The target is a DUF968 domain-containing protein from Burkholderiales.

Target sequence: MTRAEMIHKGKLAELGCLACLRIHGPHAPGPVELHHYRGGGWGRGDFRTLVPLCPDHHRGPLGIHGLGTKGFDKHYPFTQRDLLDDALRLTA

Starting nanobody, numbered sequentially along the chain: QVQLQESGGGLVQAGGSLRLSCAASGSSFNPLVTDWDRQAPGKQRELVATIMYRGSTEYADSVKGRFTISRDNAKNTVYLQMNSLKPEDTAVYYCNALGYLNPINLSDYWGQGTQVTVSS

Computed backbone of the complex, before any changes:
Amino acid sequence: MTRAEMIHKGKLAELGCLACLRIHGPHAPGPVELHHYRGGGWGRGDFRTLVPLCPDHHRGPLGIHGLGTKGFDKHYPFTQRDLLDDALRLTA
Amino acid sequence: QVQLQESGGGLVQAGGSLRLSCAASGSSFNPLVTDWDRQAPGKQRELVATIMYRGSTEYADSVKGRFTISRDNAKNTVYLQMNSLKPEDTAVYYCNALGYLNPINLSDYWGQGTQVTVSS
Repeated sequence: MTRAEMIHKGKLAELGCLACLRIHGPHAPGPVELHHYRGGGWGRGDFRTLVPLCPDHHRGPLGIHGLGTKGFDKHYPFTQRDLLDDALRLTA
Repeated sequence: QVQLQESGGGLVQAGGSLRLSCAASGSSFNPLVTDWDRQAPGKQRELVATIMYRGSTEYADSVKGRFTISRDNAKNTVYLQMNSLKPEDTAVYYCNALGYLNPINLSDYWGQGTQVTVSS
């Protein structure tokens, strides 16, 4: 893992769940998982595609795994791409 | 609408100190990231210091140990304490904040800048 990748992942963990941030605003720290966004022409495994999510929004029934890629984007008033764009702006 | 106002700049002799303030006004603004940047004449703008909403900070190597970024949430103000100032610190200092004003839109805001001049 490169120094740039380690720094980037650290910033993402500090942000917390980006879905929770849009829904609830600033919140107490909790578990964060790093999800690779799969849309748009990004290469697989590129750490700049990572979106920090809590287990509920990543693997839960109302998360990406539970709802599926399109289901997640339909269920919430924001998309996974919106969350990726937030991650990139907040860590730039 | 959010407005950022920098203050605290001025003329100071080398070795001196200044504290810059970046005050945010506007309802419901909770910045997630606040930066101080600076731009000297003929130079590119550079990132000086960053504070994230949970309190972690980062600094440019050129200012580490001399500058401290901090936040007062009650006053919605971010500070840059600048100690042991050098002539090469002479620049216009800008604050920039990223946050949600509306729950669905991440937005960035810039101040107008405050001049810091360090004489030898």

All structures and outcomes here are computed predictions, untested by experiment.

## Mutant 1: V33I

Problem: The binder's V33, in CDR1, rests against target L90. Does V33I weaken the interaction?

Solution: Yes, the predicted interaction weakens, and no reliable pose emerges. The spot may be too snug for an extra carbon.

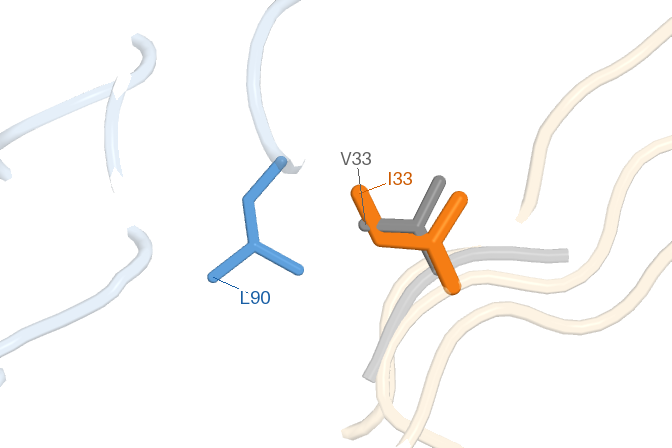
V33I near target L90, with old side chains gray, new ones orange and target residues blue in all close-ups. The close-ups each come from a single predicted structure, whose polar contacts are dashed; the text goes by what most predictions agree on, which may be fewer bonds.

## Mutant 2: R54K

Problem: In CDR2, R54 hydrogen-bonds to target H27 and the E14 backbone, and touches P29. What happens with R54K?

Solution: Predicted binding decreases, leaving the pose uncertain. Lysine keeps the charge but probably cannot reproduce arginine's spread of hydrogen bonds.

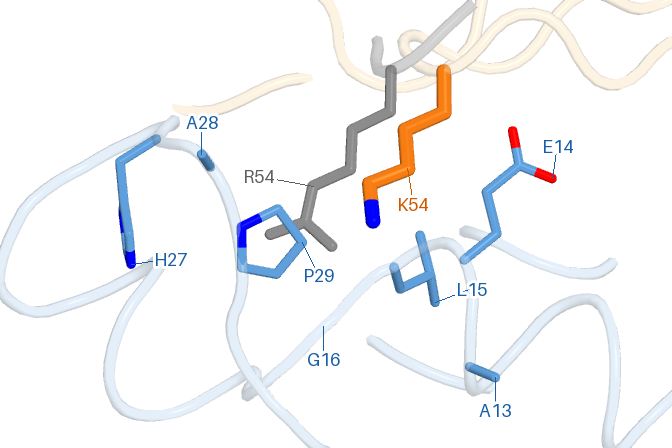
R54K near target E14, H27 and P29.

## Mutant 3: S107L

Problem: S107, in CDR3, only grazes target R89. After S107L, does binding go down?

Solution: No, it is predicted to go up, making this the current lead. L107 has no lasting target contact, but binder Y100 now leans on target D86, so the benefit may be indirect.

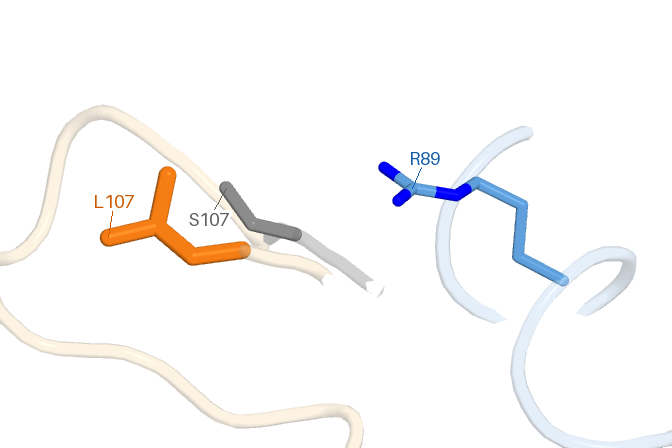
S107L near target R89.

## Mutant 4: T34N and P103G

Problem: CDR1's T34 has no regular target contact, while CDR3's P103 touches target R22 and hydrogen-bonds to it through the backbone. Do T34N and P103G help?

Solution: Yes, predicted binding goes up, and both carry forward. N34 stays off the target and G103 merely brushes R22, so contacts explain neither the gain nor which mutation supplies it.

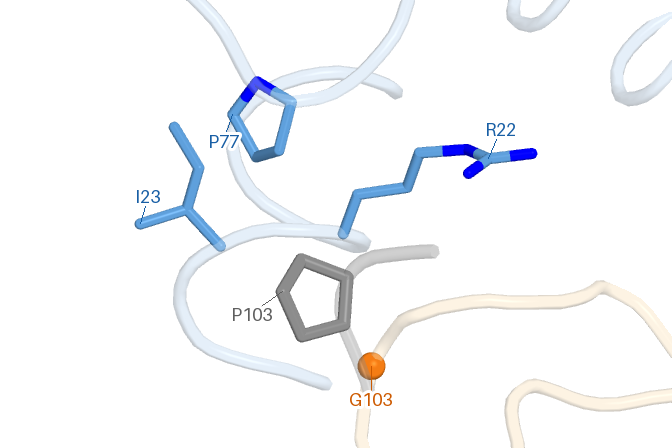
P103G near target R22, I23 and P77.

## Mutant 5: R54H, Y100R and L107K

Problem: R54 bonds to the target's H27 and A28 backbone, and L107 skims R89. CDR3's Y100 lies against target L21 and R22 and hydrogen-bonds to D86. How do R54H, Y100R and L107K fare together?

Solution: Modelled binding is severely impaired, with no trustworthy pose. Histidine's shorter reach could contribute, as could new positive charges near the target's arginines.

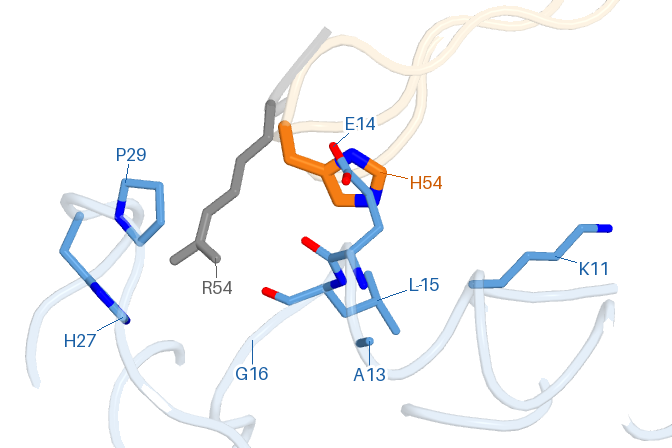
R54H overlaid on the earlier pose, near target E14, H27 and P29.

## Mutant 6: L98P

Problem: CDR3's L98 nestles against target R89 and L90. What does L98P do?

Solution: It sharply impairs predicted binding, and the pose is unresolved. Proline probably sacrifices the hydrophobic contact while distorting the loop's base.

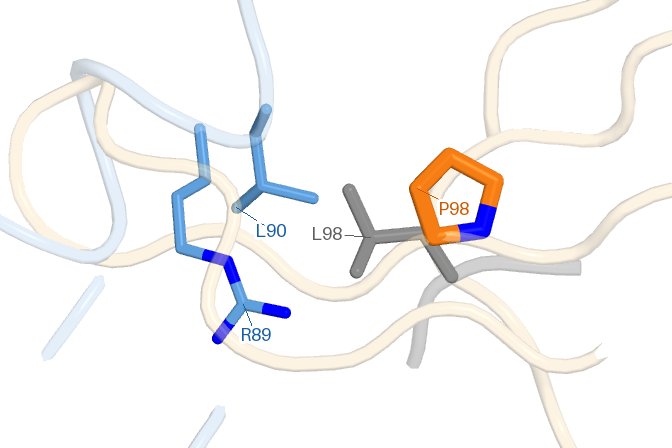
L98P overlaid on the earlier pose, near target R89 and L90.

## Mutant 7: G55H

Problem: G55, in CDR2, sits at the fringe of target E14. Does G55H weaken the interaction?

Solution: No, the predicted interaction is essentially unaffected, and the current lead stays. H55 finds no steady partner and may face solvent, though binder D108 gains a salt bridge to target R89.

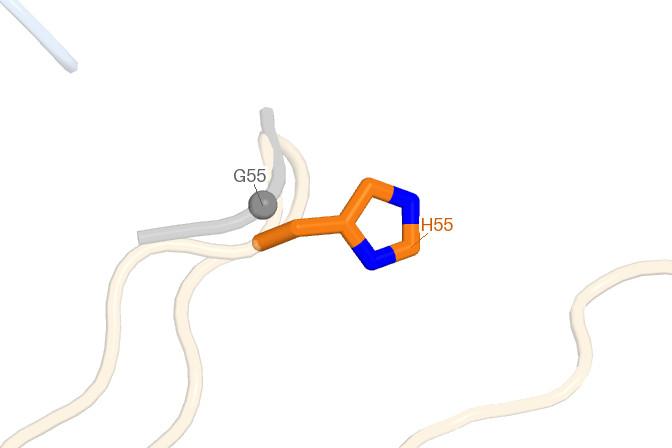
G55H, with no target residue close enough to draw.

## Mutant 8: R54G, L98W and Y100E

Problem: R54 holds the target's H27 loop, L98 meets R89 and L90, and Y100 bonds to D86. What happens with R54G, L98W and Y100E?

Solution: Predicted binding plummets, with no dependable pose. Lost arginine bonds, crowding by tryptophan and repulsion between glutamate and D86 are all plausible causes.

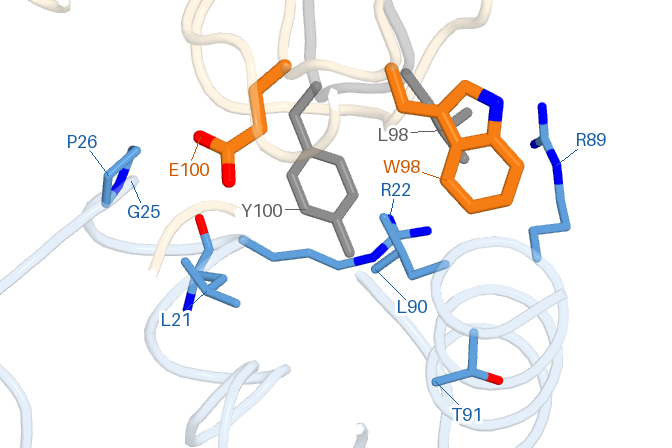
Y100E and L98W overlaid on the earlier pose, near target L21, R22, R89 and L90.

## Mutant 9: N30F

Problem: CDR1's N30 touches target P26. After N30F, does binding go down?

Solution: No, predicted binding goes up, and F30 joins the current lead. It keeps the P26 contact, while binder R54 regains its bond to the target's E14 backbone. An aromatic face likely suits proline's nonpolar ring better than an amide does.

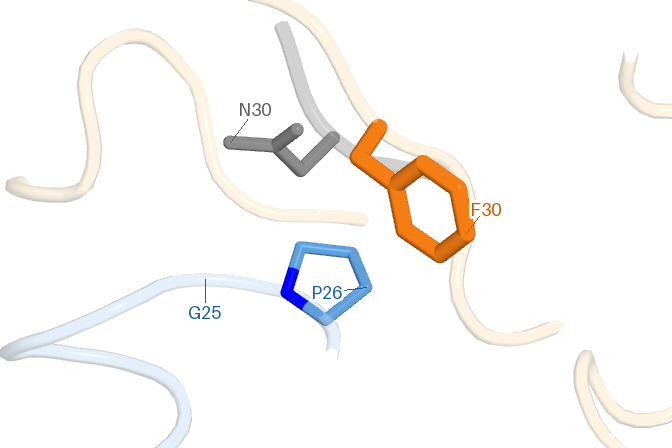
N30F near target G25 and P26.

## Mutant 10: Y53K, S56Y and Y100W

Problem: In CDR2, Y53 touches target L15 and bonds to its backbone, while S56 hydrogen-bonds to E14. Y100 bonds to target D86. Do Y53K, S56Y and Y100W improve binding?

Solution: No, the mutant is predicted to bind far worse and has no convincing pose. Each mutation removes or moves a hydroxyl, possibly disrupting hydrogen bonds, but their effects cannot be separated.

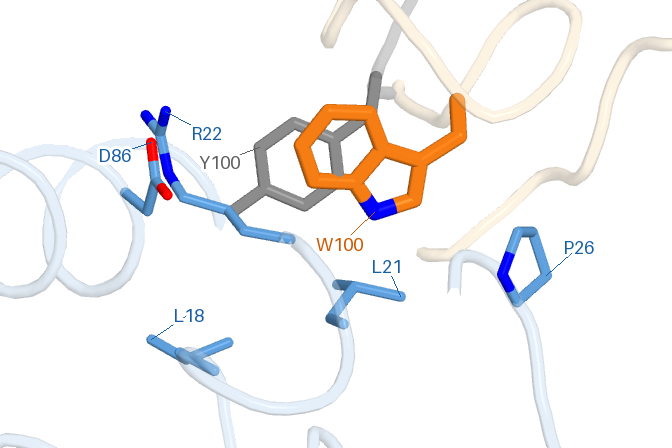
Y100W near target L21, R22 and D86.

## Mutant 11: I104L

Problem: CDR3's I104 hydrogen-bonds to target R22 through its own backbone. How does I104L fare?

Solution: Predicted binding is about unchanged, so I104 stays. Leucine keeps the bond and adds contact with target P77, suggesting that the backbone matters more here than side-chain shape.

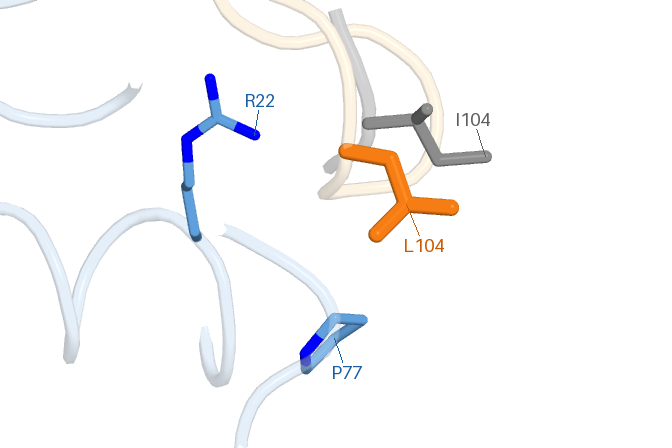
I104L near target R22 and P77.

## Mutant 12: S28G, T57A and I104K

Problem: S28 in CDR1 and T57 in CDR2 make no sustained target contact, while I104's backbone binds target R22. What do S28G, T57A and I104K do?

Solution: They improve predicted binding, and all enter the current lead. K104 keeps the backbone bond, and G28 and A57 remain off the target. The contacts offer no explanation and single out no mutation.

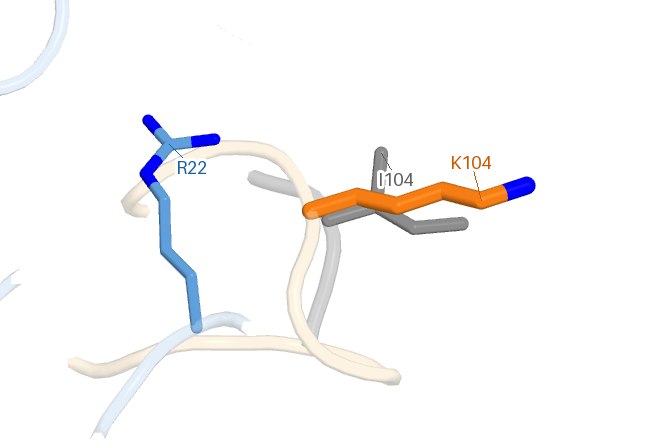
I104K near target R22.

## Mutant 13: G55T

Problem: G55 still just brushes target E14. Does G55T weaken the interaction?

Solution: Yes, the modelled interaction weakens. T55 has no stable contact, binder M52 loses target E14, and binder Y53 loses target L15. Since histidine was tolerated, threonine's branching near the backbone may be what unsettles CDR2.

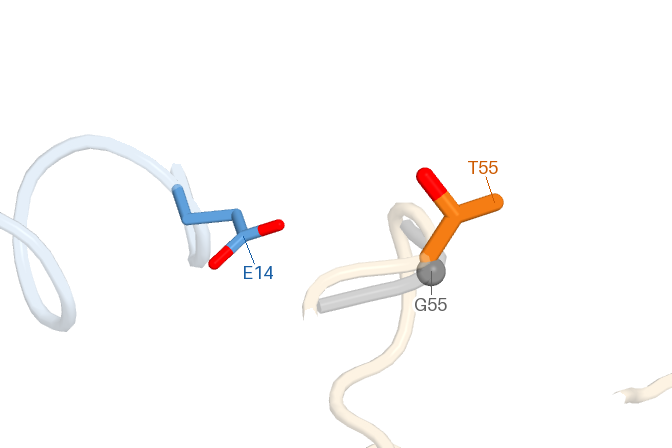
G55T near target E14.

## Mutant 14: V33G and L106A

Problem: V33 touches target L90. CDR3's L106 lies across target D86, R89 and L90, its backbone bonding to R89. What happens with V33G and L106A?

Solution: Predicted binding falls steeply, and no pose is credible. Shrinking both side chains probably strips away hydrophobic cover around L90.

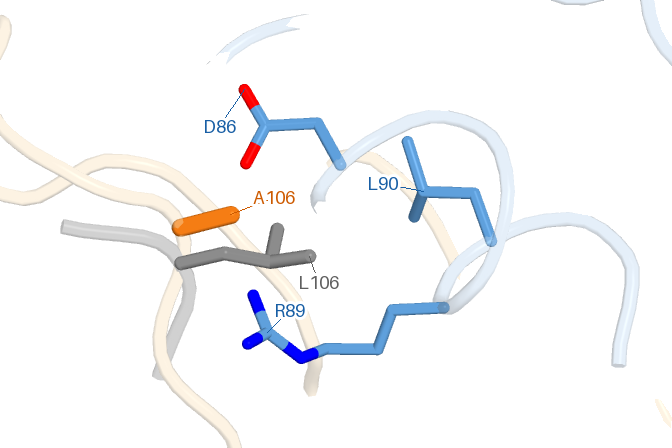
L106A near target D86, R89 and L90.

## Mutant 15: M52Q and L106I

Problem: CDR2's M52 contacts target K11, E14 and L15, while L106 covers D86, R89 and L90. After M52Q and L106I, does binding go down?

Solution: Yes, predicted binding goes down. I106 keeps leucine's contacts, while Q52 loses K11. A polar amide may suit L15 poorly, though isoleucine's shape could also cost something.

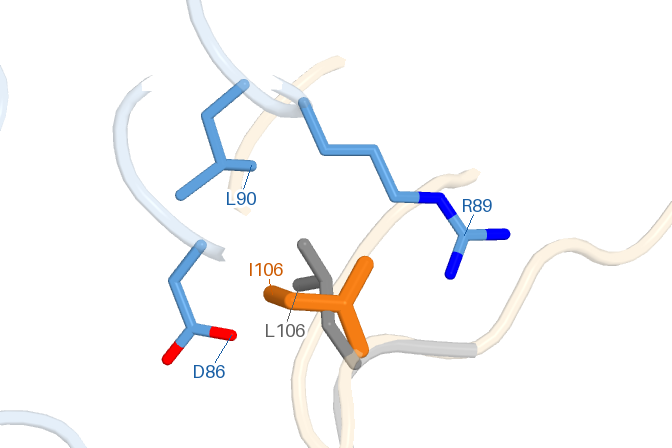
L106I near target D86, R89 and L90.

## Mutant 16: S56D

Problem: Binder S56 hydrogen-bonds to target E14 through both side chain and backbone. Does S56D improve binding?

Solution: No, predicted binding is far worse. D56 still touches E14, but the hydrogen bonds give way to neighbouring negative charges, which likely repel.

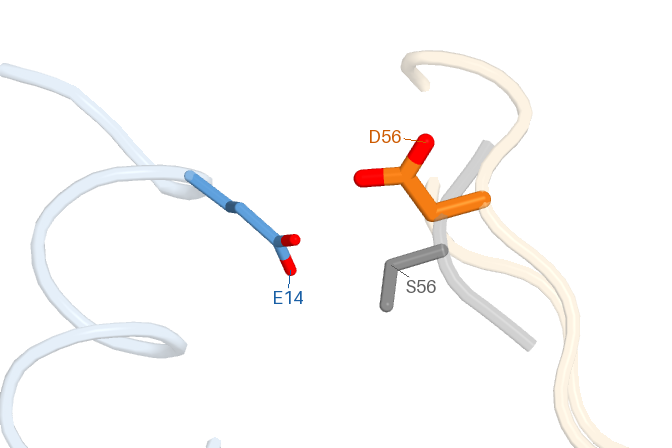
S56D near target E14.

## Mutant 17: A57T, K104R and N105Y

Problem: A57 sits off the target, K104's backbone bonds to target R22, and CDR3's N105 grazes that arginine. How do A57T, K104R and N105Y fare?

Solution: Predicted binding is impaired. R104 loses the backbone bond, T57 and Y105 make no lasting contact, and binder R54 releases the target's E14 backbone. Those lost bonds may explain the decline, though no single mutation can be blamed.

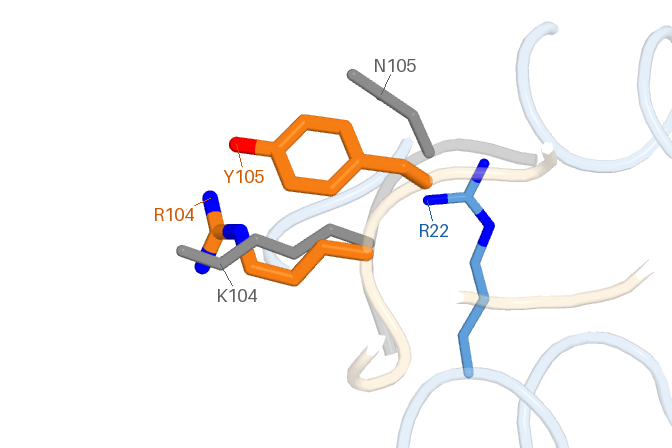
K104R and N105Y near target R22.

## Mutant 18: M52F

Problem: Binder M52 fits against target K11, E14 and L15. What does M52F do?

Solution: It greatly impairs predicted binding. F52 touches the same residues, but binder R54 loses its bonds to the target's E14 and H27 backbone, and S56 loses its backbone bond to E14. The rigid ring probably displaces CDR2 where flexible methionine fits.

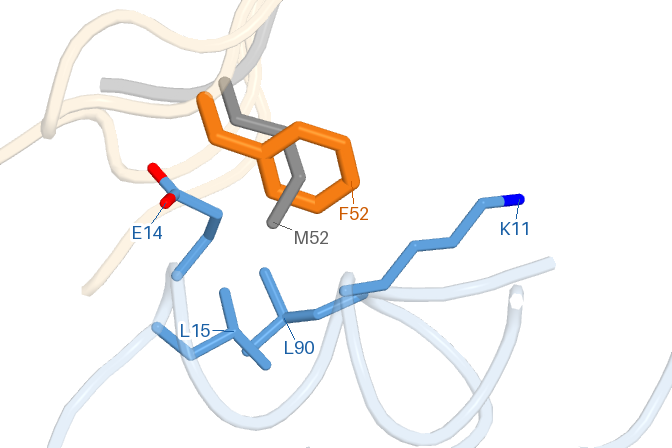
M52F near target K11, E14, L15 and L90.

## Mutant 19: F30S and G103S

Problem: F30 now covers target L21, G25 and P26, while G103 skims R22. Do F30S and G103S weaken the interaction?

Solution: Yes, the predicted interaction weakens. S30 retains only P26, which binder Y53 now also touches, and S103 lightly meets target R22 and I23. Losing the ring is the likelier cause, given N30F, though G103S was not tested alone.

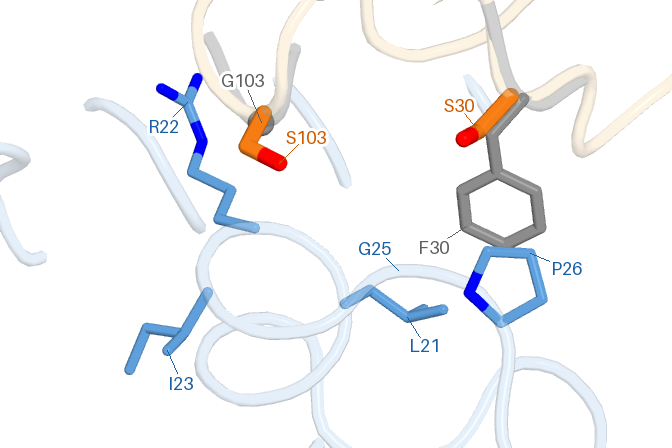
F30S and G103S near target L21, R22, I23, G25 and P26.

## What the predictions favor

The best design is mutant 12, carrying S28G, N30F, T34N, T57A, P103G, I104K and S107L. Its interface is confidently modelled, and its predicted binding is far better than the starting nanobody's.

Final sequence: QVQLQESGGGLVQAGGSLRLSCAASGSGFFPLVNDWDRQAPGKQRELVATIMYRGSAEYADSVKGRFTISRDNAKNTVYLQMNSLKPEDTAVYYCNALGYLNGKNLLDYWGQGTQVTVSS

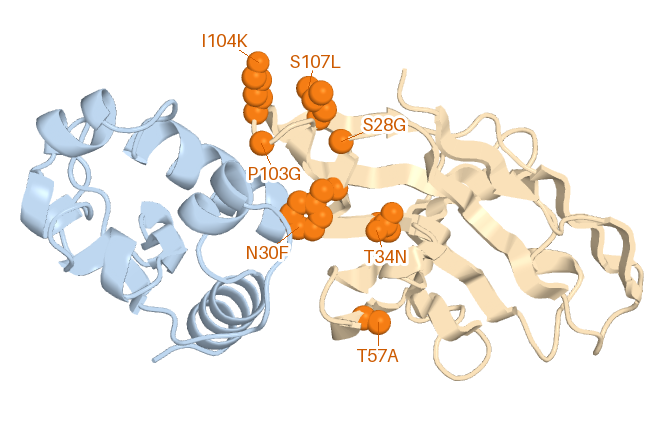
The final complex, with the target pale blue, the binder pale orange and changed side chains as orange spheres.

The predictions favor well-fitted hydrophobic side chains: an aromatic at binder position 30 over target L21, G25 and P26, and L32, V33, L98 and L106 around target L90. Flexible M52 suits the target's K11, E14 and L15.

Around these, the modelled interface relies on precise polar contacts. Binder R54 bonds to the target's E14 and H27 backbone, small neutral S56 to E14, Y53 to the L15 backbone and Y100 to D86, while E58 pairs with K11. The backbones of binder residues 104 and 106 hold target R22 and R89. Both tyrosines were changed only alongside other residues, so their individual importance is less certain.

The predictions argue against extra bulk at binder position 33, a rigid ring at 52, replacing R54 even with lysine, threonine at 55, an acid at 56 and proline at 98. Apart from N30F, the predicted gains come from changes at the margins that leave the main contacts in place.